Researcher: The target is a bacterial GDP-mannose pyrophosphatase: MKPWEVLSAFQLISAPPWLEVFQEKVRLPSGRLIEDFYRVITPDFSVVVAVTLDGRLLMVRGYRHGPQRICLSAPAGLIEPGESPLVAAQRELLEETGYSSSEWVSLGSFTVDSNRQCGTAHIFLAKNTVQIATVKKDDAEELEVELIRPQDFLQAIRGSDVSTLATVGAISLAIAYGLD

The starting design is a 63-residue minibinder: SLKEKMRKLYRELEDLTEGTERFKPIGKTILKLAFENPDTEEFEKKVIEFLEKELKEVKKENQ

A model of the two together, with the target as the first chain:
């Protein structure tokens, strides 16, 4: 079992930092060539599974343009230039919810799309989170903090409140890891 | 357990103080205790002590 060889790449779209699209020529391990394999490069982001001191999941409800609906999501945001994924996670949690934690666990990083790339999600568990600030006005009017019990998470998925794969994956992974 | 006791006390205090300016200073103090006490058992003991004191004060103020 061997990786493919990227023989050449032609950039179809250049809109950094938001989007780059490439058409690649690749050689499969069999020697077969694919002249038109597409990759979609979007920014990396951090996702926070935030557990309050009393064991609830700290979520945000707001519009997400991907599904084009108001949905319940884990706090998350793009990693800024020069910023580590952990610092981005801490910043986004504080900005979106006003919560903070002294105990962070990396749960790993994951390519969003197995064929296209579509960014890498850096997932963190923030334990024993507590509110230390009021949410900024320019972000607060777009997002609402909502606390849910971990056992209610599957119903949030089935009821279509949770509609993004990063939130499904992050919360599910954290539950399997152990939220305590 | 200490964790269960801490959570019960925190939930009770949250119920009494949520939506007030009193709640954020409580969170800041707990965060400070977390940084000062990296050992889980010691952290939980310190937070329980703090929450019990705060609950007593809040209940006294609500009389």
């Amino acid at each position: 079992m061997k990786p493919w060889e990227v023989l050449s790449a032609f950039q179809l779209i250049s809109a950094p930092p938001w989007l780059e699209v490439f058409q690649e020529k690749v050689r499969l391990p069999s020697g077969r060539l694919i002249e038109d394999f597409y990759r979609v490069i979007t920014p990396d982001f951090s996702v926070v599974v935030a557990v309050t001191l009393d064991g609830r999941l700290l979520m945000v409800r707001g519009y997400r343009h991907g599904p084009q609906r108001i949905c319940l999501s884990a706090p998350a945001g793009l990693i800024e230039p020069g910023e580590s994924p952990l610092v981005a996670a801490q910043r986004e949690l504080l900005e979106e919810t006003g919560y903070s934690s002294s105990e962070w666990v990396s749960l790993g990083s994951f390519t969003v799309d197995s064929n296209r790339q579509c960014g890498t999600a850096h997932i963190f568990l923030a334990k024993n989170t507590v509110q230390i600030a009021t949410v900024k006005k320019d972000d607060a009017e777009e997002l609402e903090v909502e606390l849910i019990r971990p056992q209610d998470f599957l119903q949030a998925i089935r009821g279509s409140d949770v509609s993004t794969l990063a939130t499904v994956g992050a919360i599910s992974l954290a539950i399997a890891y152990g939220l305590d | 357990s200490l964790k269960e006791k801490m959570r019960k006390l925190y939930r009770e205090l949250e119920d009494l103080t949520e939506g007030t300016e009193r709640f954020k200073p409580i969170g800041k103090t707990i965060l400070k205790l977390a940084f000062e006490n990296p050992d889980t058992e010691e952290f939980e003991k310190k937070v329980i002590e703090f929450l019990e004191k705060e609950l007593k004060e809040v209940k006294k103020e609500n009389q």

How does it sit?

Modeller: Its three helices meet a site made mostly of loops. Binder Met6, Tyr10, Ile30 and Phe43 gather around target Leu53. On the first helix, Arg7, Arg11 and Glu14 form salt bridges with target Asp180, Asp54 and Arg56, respectively. The second helix lies along target Ser100 to Ser102 and Val130 to Thr134. These structures, and every effect on binding, are computational judgements from a model of the interface, not measurements.

Researcher: What does the first step, Y10L+K24R, do?

Modeller: The predicted effect is strongly negative. Tyr10 normally rests against target Leu53 and Asp54, while Lys24 hydrogen-bonds to target Thr134. With both replaced, the binder cannot be placed reliably. Leucine may cover the site less well than a ring, but either replacement could be responsible.

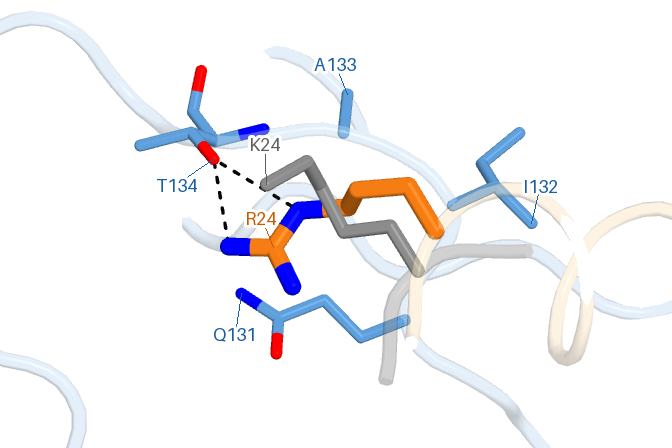
K24R is shown near target Gln131 to Thr134, with the old side chain gray, the new one orange and target residues blue. These views use one predicted model apiece and draw its polar contacts as dashes; the text counts only contacts that most of the models share.

Researcher: And K3H+F43Y?

Modeller: That design is predicted to bind much more weakly, and its position is again uncertain. In the starting design, Lys3 touches target Asp180, and Phe43, on the third helix, meets target Leu53. A hydroxyl may be unwelcome in that nonpolar cluster, though the histidine's share is unknown.

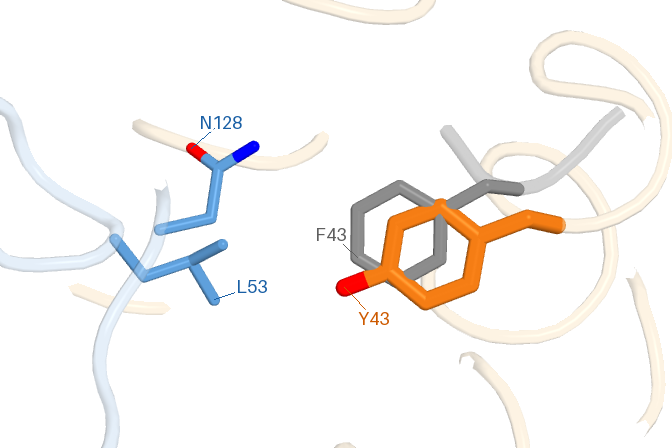
F43Y is shown with target Leu53 and Asn128.

Researcher: What about V47T, on the third helix?

Modeller: The predicted effect is positive, and it becomes the best design so far. Val47 only grazes target Leu53, and the similarly shaped but more polar threonine makes no lasting target contact. Binder Lys3 also leaves target Asp180. The contacts don't explain the gain.

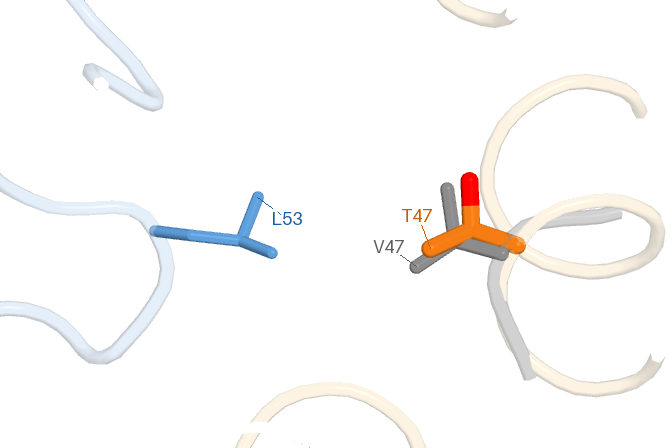
V47T is shown with target Leu53.

Researcher: With Thr47 in place, how does R7Q+E14K fare?

Modeller: Predicted binding is about the same, so neither is kept. Gln7 stays against target Asp54 but loses arginine's salt bridge to target Asp180 and its hydrogen bond to the Leu53 backbone. Lys14 turns an attraction to target Arg56 into a pairing of like charges, while removing Glu14's like charge near Asp54. Those salt bridges seem dispensable, at least in this combination.

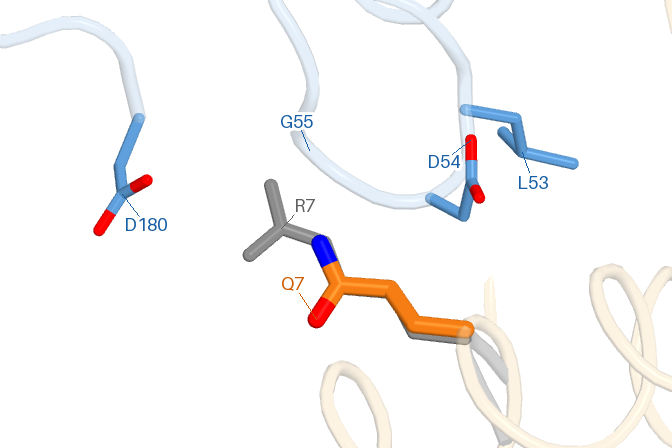
R7Q is shown with target Leu53, Asp54, Gly55 and Asp180.

Researcher: What happens with Y10R+E14D?

Modeller: The predicted effect is heavily negative, with no dependable placement. Tyr10 in the best design so far spans target Leu53, Asp54 and Val130, and a flexible, charged arginine may suit that largely nonpolar patch poorly. Aspartate also shortens the side chain that reaches target Arg56, so the causes are entangled.

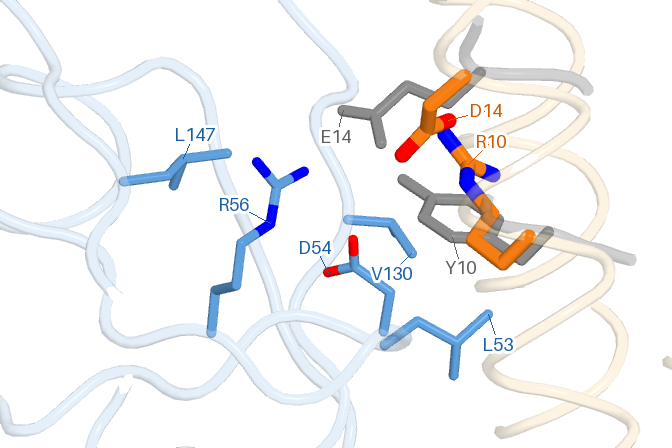
Y10R+E14D is shown with target Leu53, Asp54, Arg56, Val130 and Leu147.

Researcher: How about G27L+F35Y, on the second helix?

Modeller: Binding is predicted to be far weaker, and the model settles on no trustworthy arrangement. Gly27 lies just against target Val130 to Ile132, where leucine may be too bulky. Phe35, which meets target Ser102, gains a hydroxyl at the same time, so crowding is only a guess.

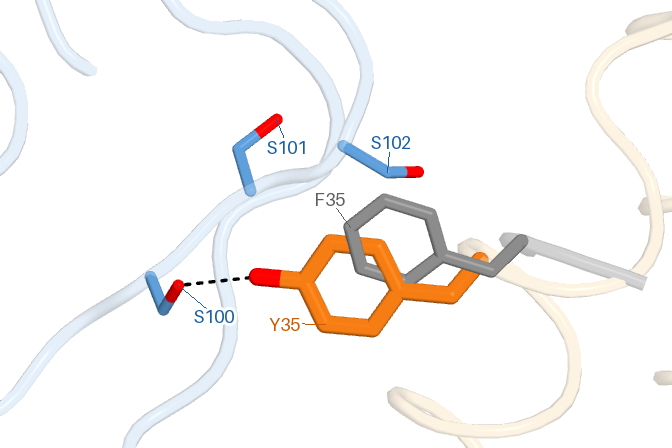
F35Y is shown with target Ser100, Ser101 and Ser102.

Researcher: And K28E+L31F?

Modeller: This pair is predicted to bind more weakly. Glu28 keeps lysine's contact with target Ile132. Phe31 still meets target Ser100, Ser101 and Ile132, but trades Ser102 for Val130. Binder Lys3 regains target Asp180, while Lys24 lets go of target Thr134. The larger ring may shift the helix, although the charge reversal could also matter.

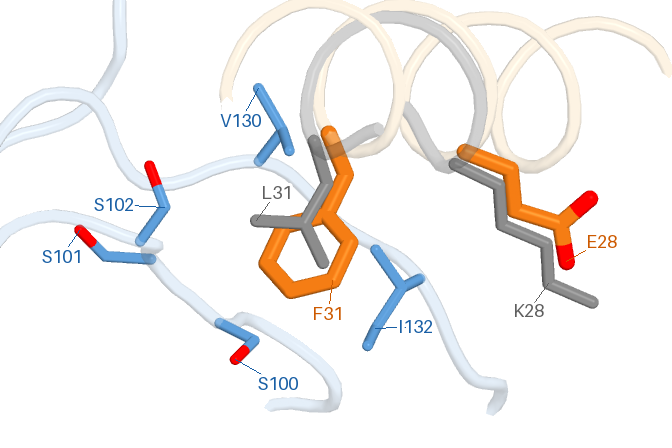
K28E+L31F is shown with target Ser100 to Ser102, Val130 and Ile132.

Researcher: What comes of R7I+I30L?

Modeller: A large negative effect is predicted. Ile7 keeps only the contact with target Asp54, and Leu30 holds target Val130 but loses Leu53. Gln7 gave up the same bonds without an overall cost, so I suspect isoleucine's branched, nonpolar side chain at 7, or the thinner cover around Leu53.

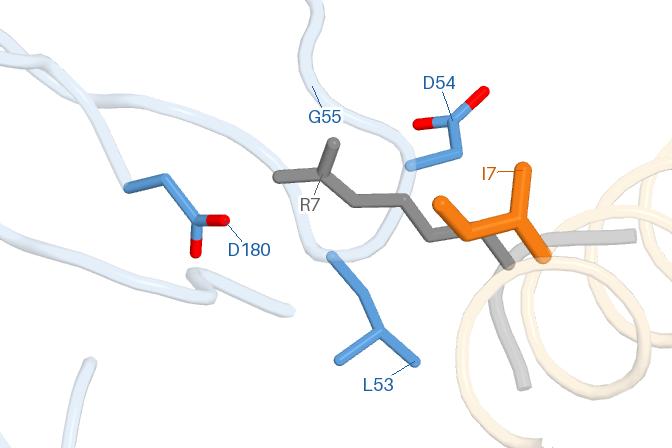
R7I is shown with target Leu53, Asp54, Gly55 and Asp180.

Researcher: What does E49P do?

Modeller: The predicted effect is roughly neutral, and it is not kept. Neither residue has a steady hold on the target from this third-helix position. Proline can distort a helix, and contacts elsewhere do move: binder Lys3 and Phe23 gain target Asp180 and Ala133, while Arg7 and Lys24 lose their hydrogen bonds to target Leu53 and Thr134.

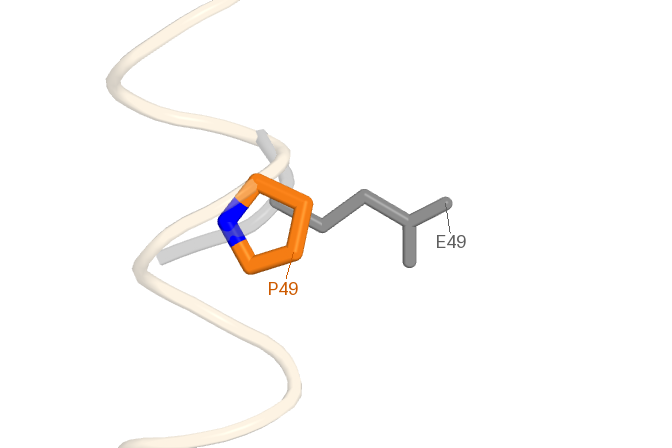
E49P is shown with no target residue close enough to be drawn.

Researcher: And Y10W by itself?

Modeller: Predicted binding hardly changes, so tyrosine stays. Tryptophan keeps target Leu53 and Asp54 but loses Val130. The position evidently accepts another broad aromatic ring, with no benefit from the extra size.

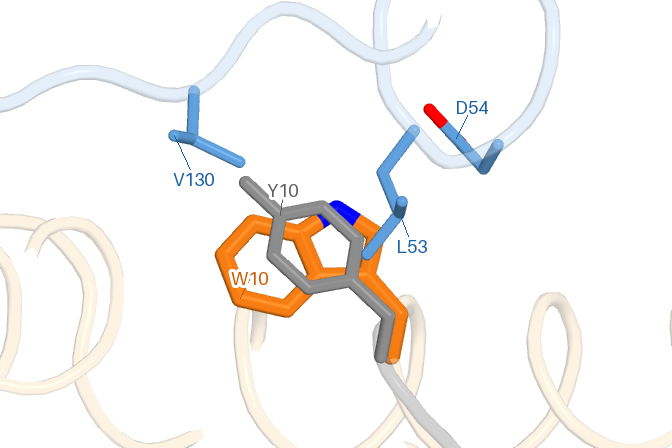
Y10W is shown with target Leu53, Asp54 and Val130.

Researcher: How does G27T do?

Modeller: Its predicted effect is negative. Where glycine makes only light contact, threonine presses against target Val130 and hydrogen-bonds to the Gln131 backbone. Binder Lys3 regains target Asp180, but Ile30 loses target Val130 and Leu31 loses target Ser102. A side chain here probably props the helix away from the surface, which would also fit the Leu27 result.

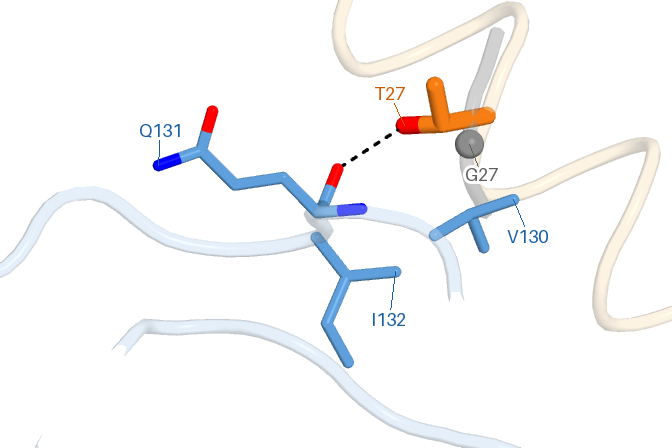
G27T is shown with target Val130, Gln131 and Ile132.

Researcher: What about K24S+F35E?

Modeller: It is predicted to bind more tightly and becomes the best design so far. Lys24 stretches along target Ile132 to Thr134, whereas the short Ser24 hydrogen-bonds to target Gln131 and keeps Ile132. Glu35 merely brushes target Ser102, where phenylalanine made fuller contact. The new hydrogen bond may help, but this step cannot separate the replacements.

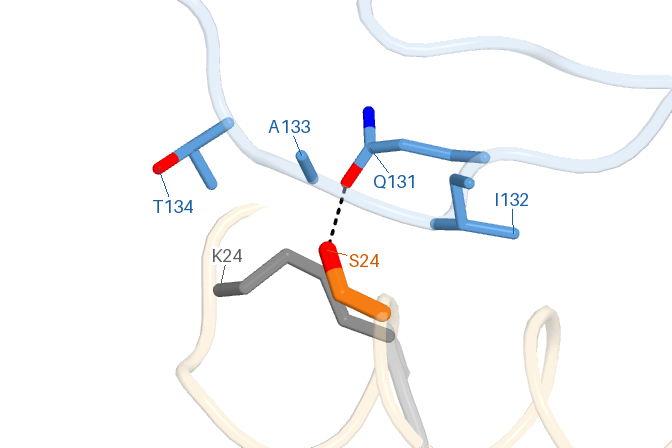
K24S is shown with target Gln131, Ile132, Ala133 and Thr134.

Researcher: On that background, what does M6F+R7I do?

Modeller: Much weaker binding is predicted. Phe6 meets target Leu53 as methionine does, while Ile7 again loses the bonds to target Asp180 and the Leu53 backbone. Binder Ser24 and Glu35 settle against target Ala133 and Ser102, but Ser24 loses its bond to Gln131 and Leu31 leaves Ile132. Both Ile7 designs fare badly, which casts suspicion on it without isolating it.

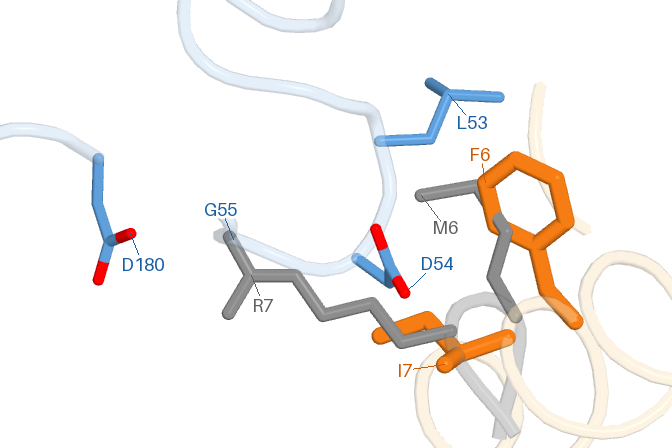
M6F+R7I is shown with target Leu53, Asp54, Gly55 and Asp180.

Researcher: And E14S+E18D?

Modeller: The predicted effect is positive, giving a new best design so far. Ser14 only skims target Arg56, giving up the salt bridge but removing a negative charge near target Asp54. Asp18, in a binder loop, lightly touches target Gln131, where glutamate had no stable contact. Binder Arg7 loses its backbone hydrogen bond to target Leu53. Relief of repulsion may contribute, though neither replacement can claim the gain alone.

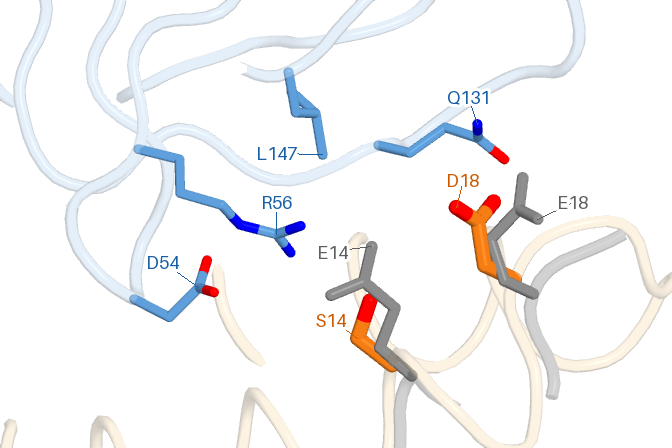
E14S+E18D is shown with target Asp54, Arg56, Gln131 and Leu147.

Researcher: From there, how does S24I+E35K compare?

Modeller: There is little predicted difference, and the pair is dropped. Ile24 exchanges serine's hydrogen bond for contact along target Gln131 to Thr134, while binder Tyr10 loses target Val130. Lys35 is as marginal at target Ser102 as glutamate. Broader contact at 24 may make up for the missing bond.

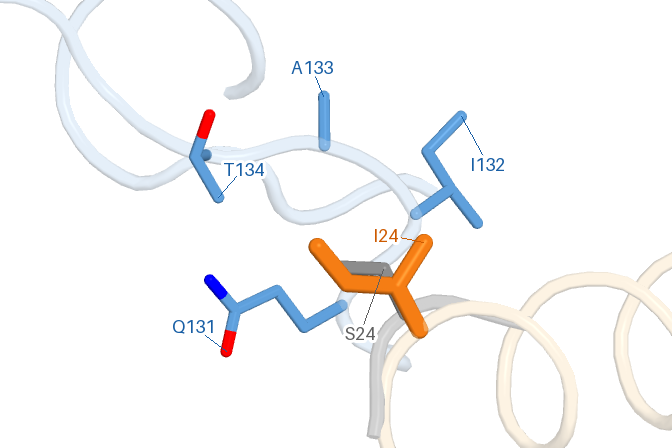
S24I is shown with target Gln131, Ile132, Ala133 and Thr134.

Researcher: What is the effect of M6A+Y10F?

Modeller: It is predicted to be strongly negative. Phe10 keeps all of tyrosine's target neighbours, but Ala6 no longer reaches target Leu53, and binder Phe43 loses it too. Binder Ser24 shifts its hydrogen bond from target Gln131 to the Ile132 backbone. Uncovering Leu53 is a plausible cause, though the missing tyrosine hydroxyl may count as well.

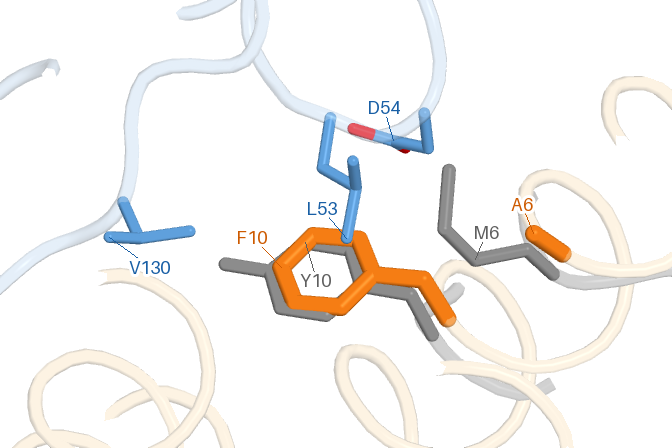
M6A+Y10F is shown with target Leu53, Asp54 and Val130.

Researcher: And E35F?

Modeller: Predicted binding is essentially unchanged, so glutamate stays. Phenylalanine restores fuller contact with target Ser102 to no advantage. That suggests the earlier gain from K24S+F35E owes more to Ser24, although the background now differs.

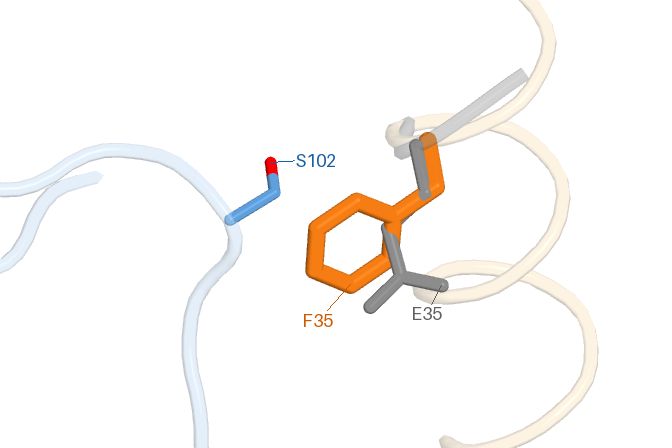
E35F is shown with target Ser102.

Researcher: Which design is best overall?

Modeller: The one carrying E14S+E18D+K24S+F35E+V47T, which is predicted to bind much more tightly than the start, with a confidently modelled interface: SLKEKMRKLYRELSDLTDGTERFSPIGKTILKLAEENPDTEEFEKKTIEFLEKELKEVKKENQ

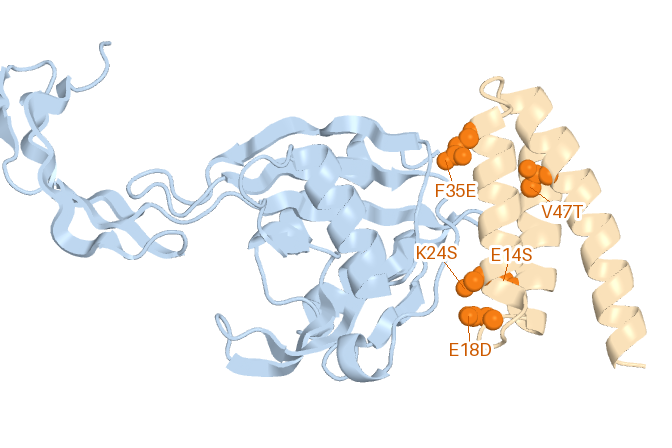
The final complex is shown with the target pale blue, the binder pale orange and side chains that differ from the start as orange spheres.

Researcher: So what does this target want from a binder?

Modeller: The predictions favor nonpolar cover around target Leu53, supplied by binder Met6, Tyr10, Ile30 and Phe43, with Tyr10 and Ile30 also reaching target Val130. Position 10 suits tyrosine or tryptophan. Designs that shrink or reshape the rest of this cluster do badly, though always with a second replacement present.

Along the second helix, they favor glycine at 27, with Lys28 against target Ile132 and Leu31 against target Ser101 and Ser102. Serine at 24 bonds to target Gln131, although isoleucine appears workable. Position 35 tolerates either charge or phenylalanine.

Binder Arg7 and Arg11 lie against target Asp54, and Arg7 pairs with target Asp180, but glutamine at 7 seems acceptable. At the margins, the predictions favor Ser14 together with Asp18, and Thr47. They argue against a larger residue at 27, probably against isoleucine at 7, and against adding a hydrogen bond at the expense of the neighbouring fit.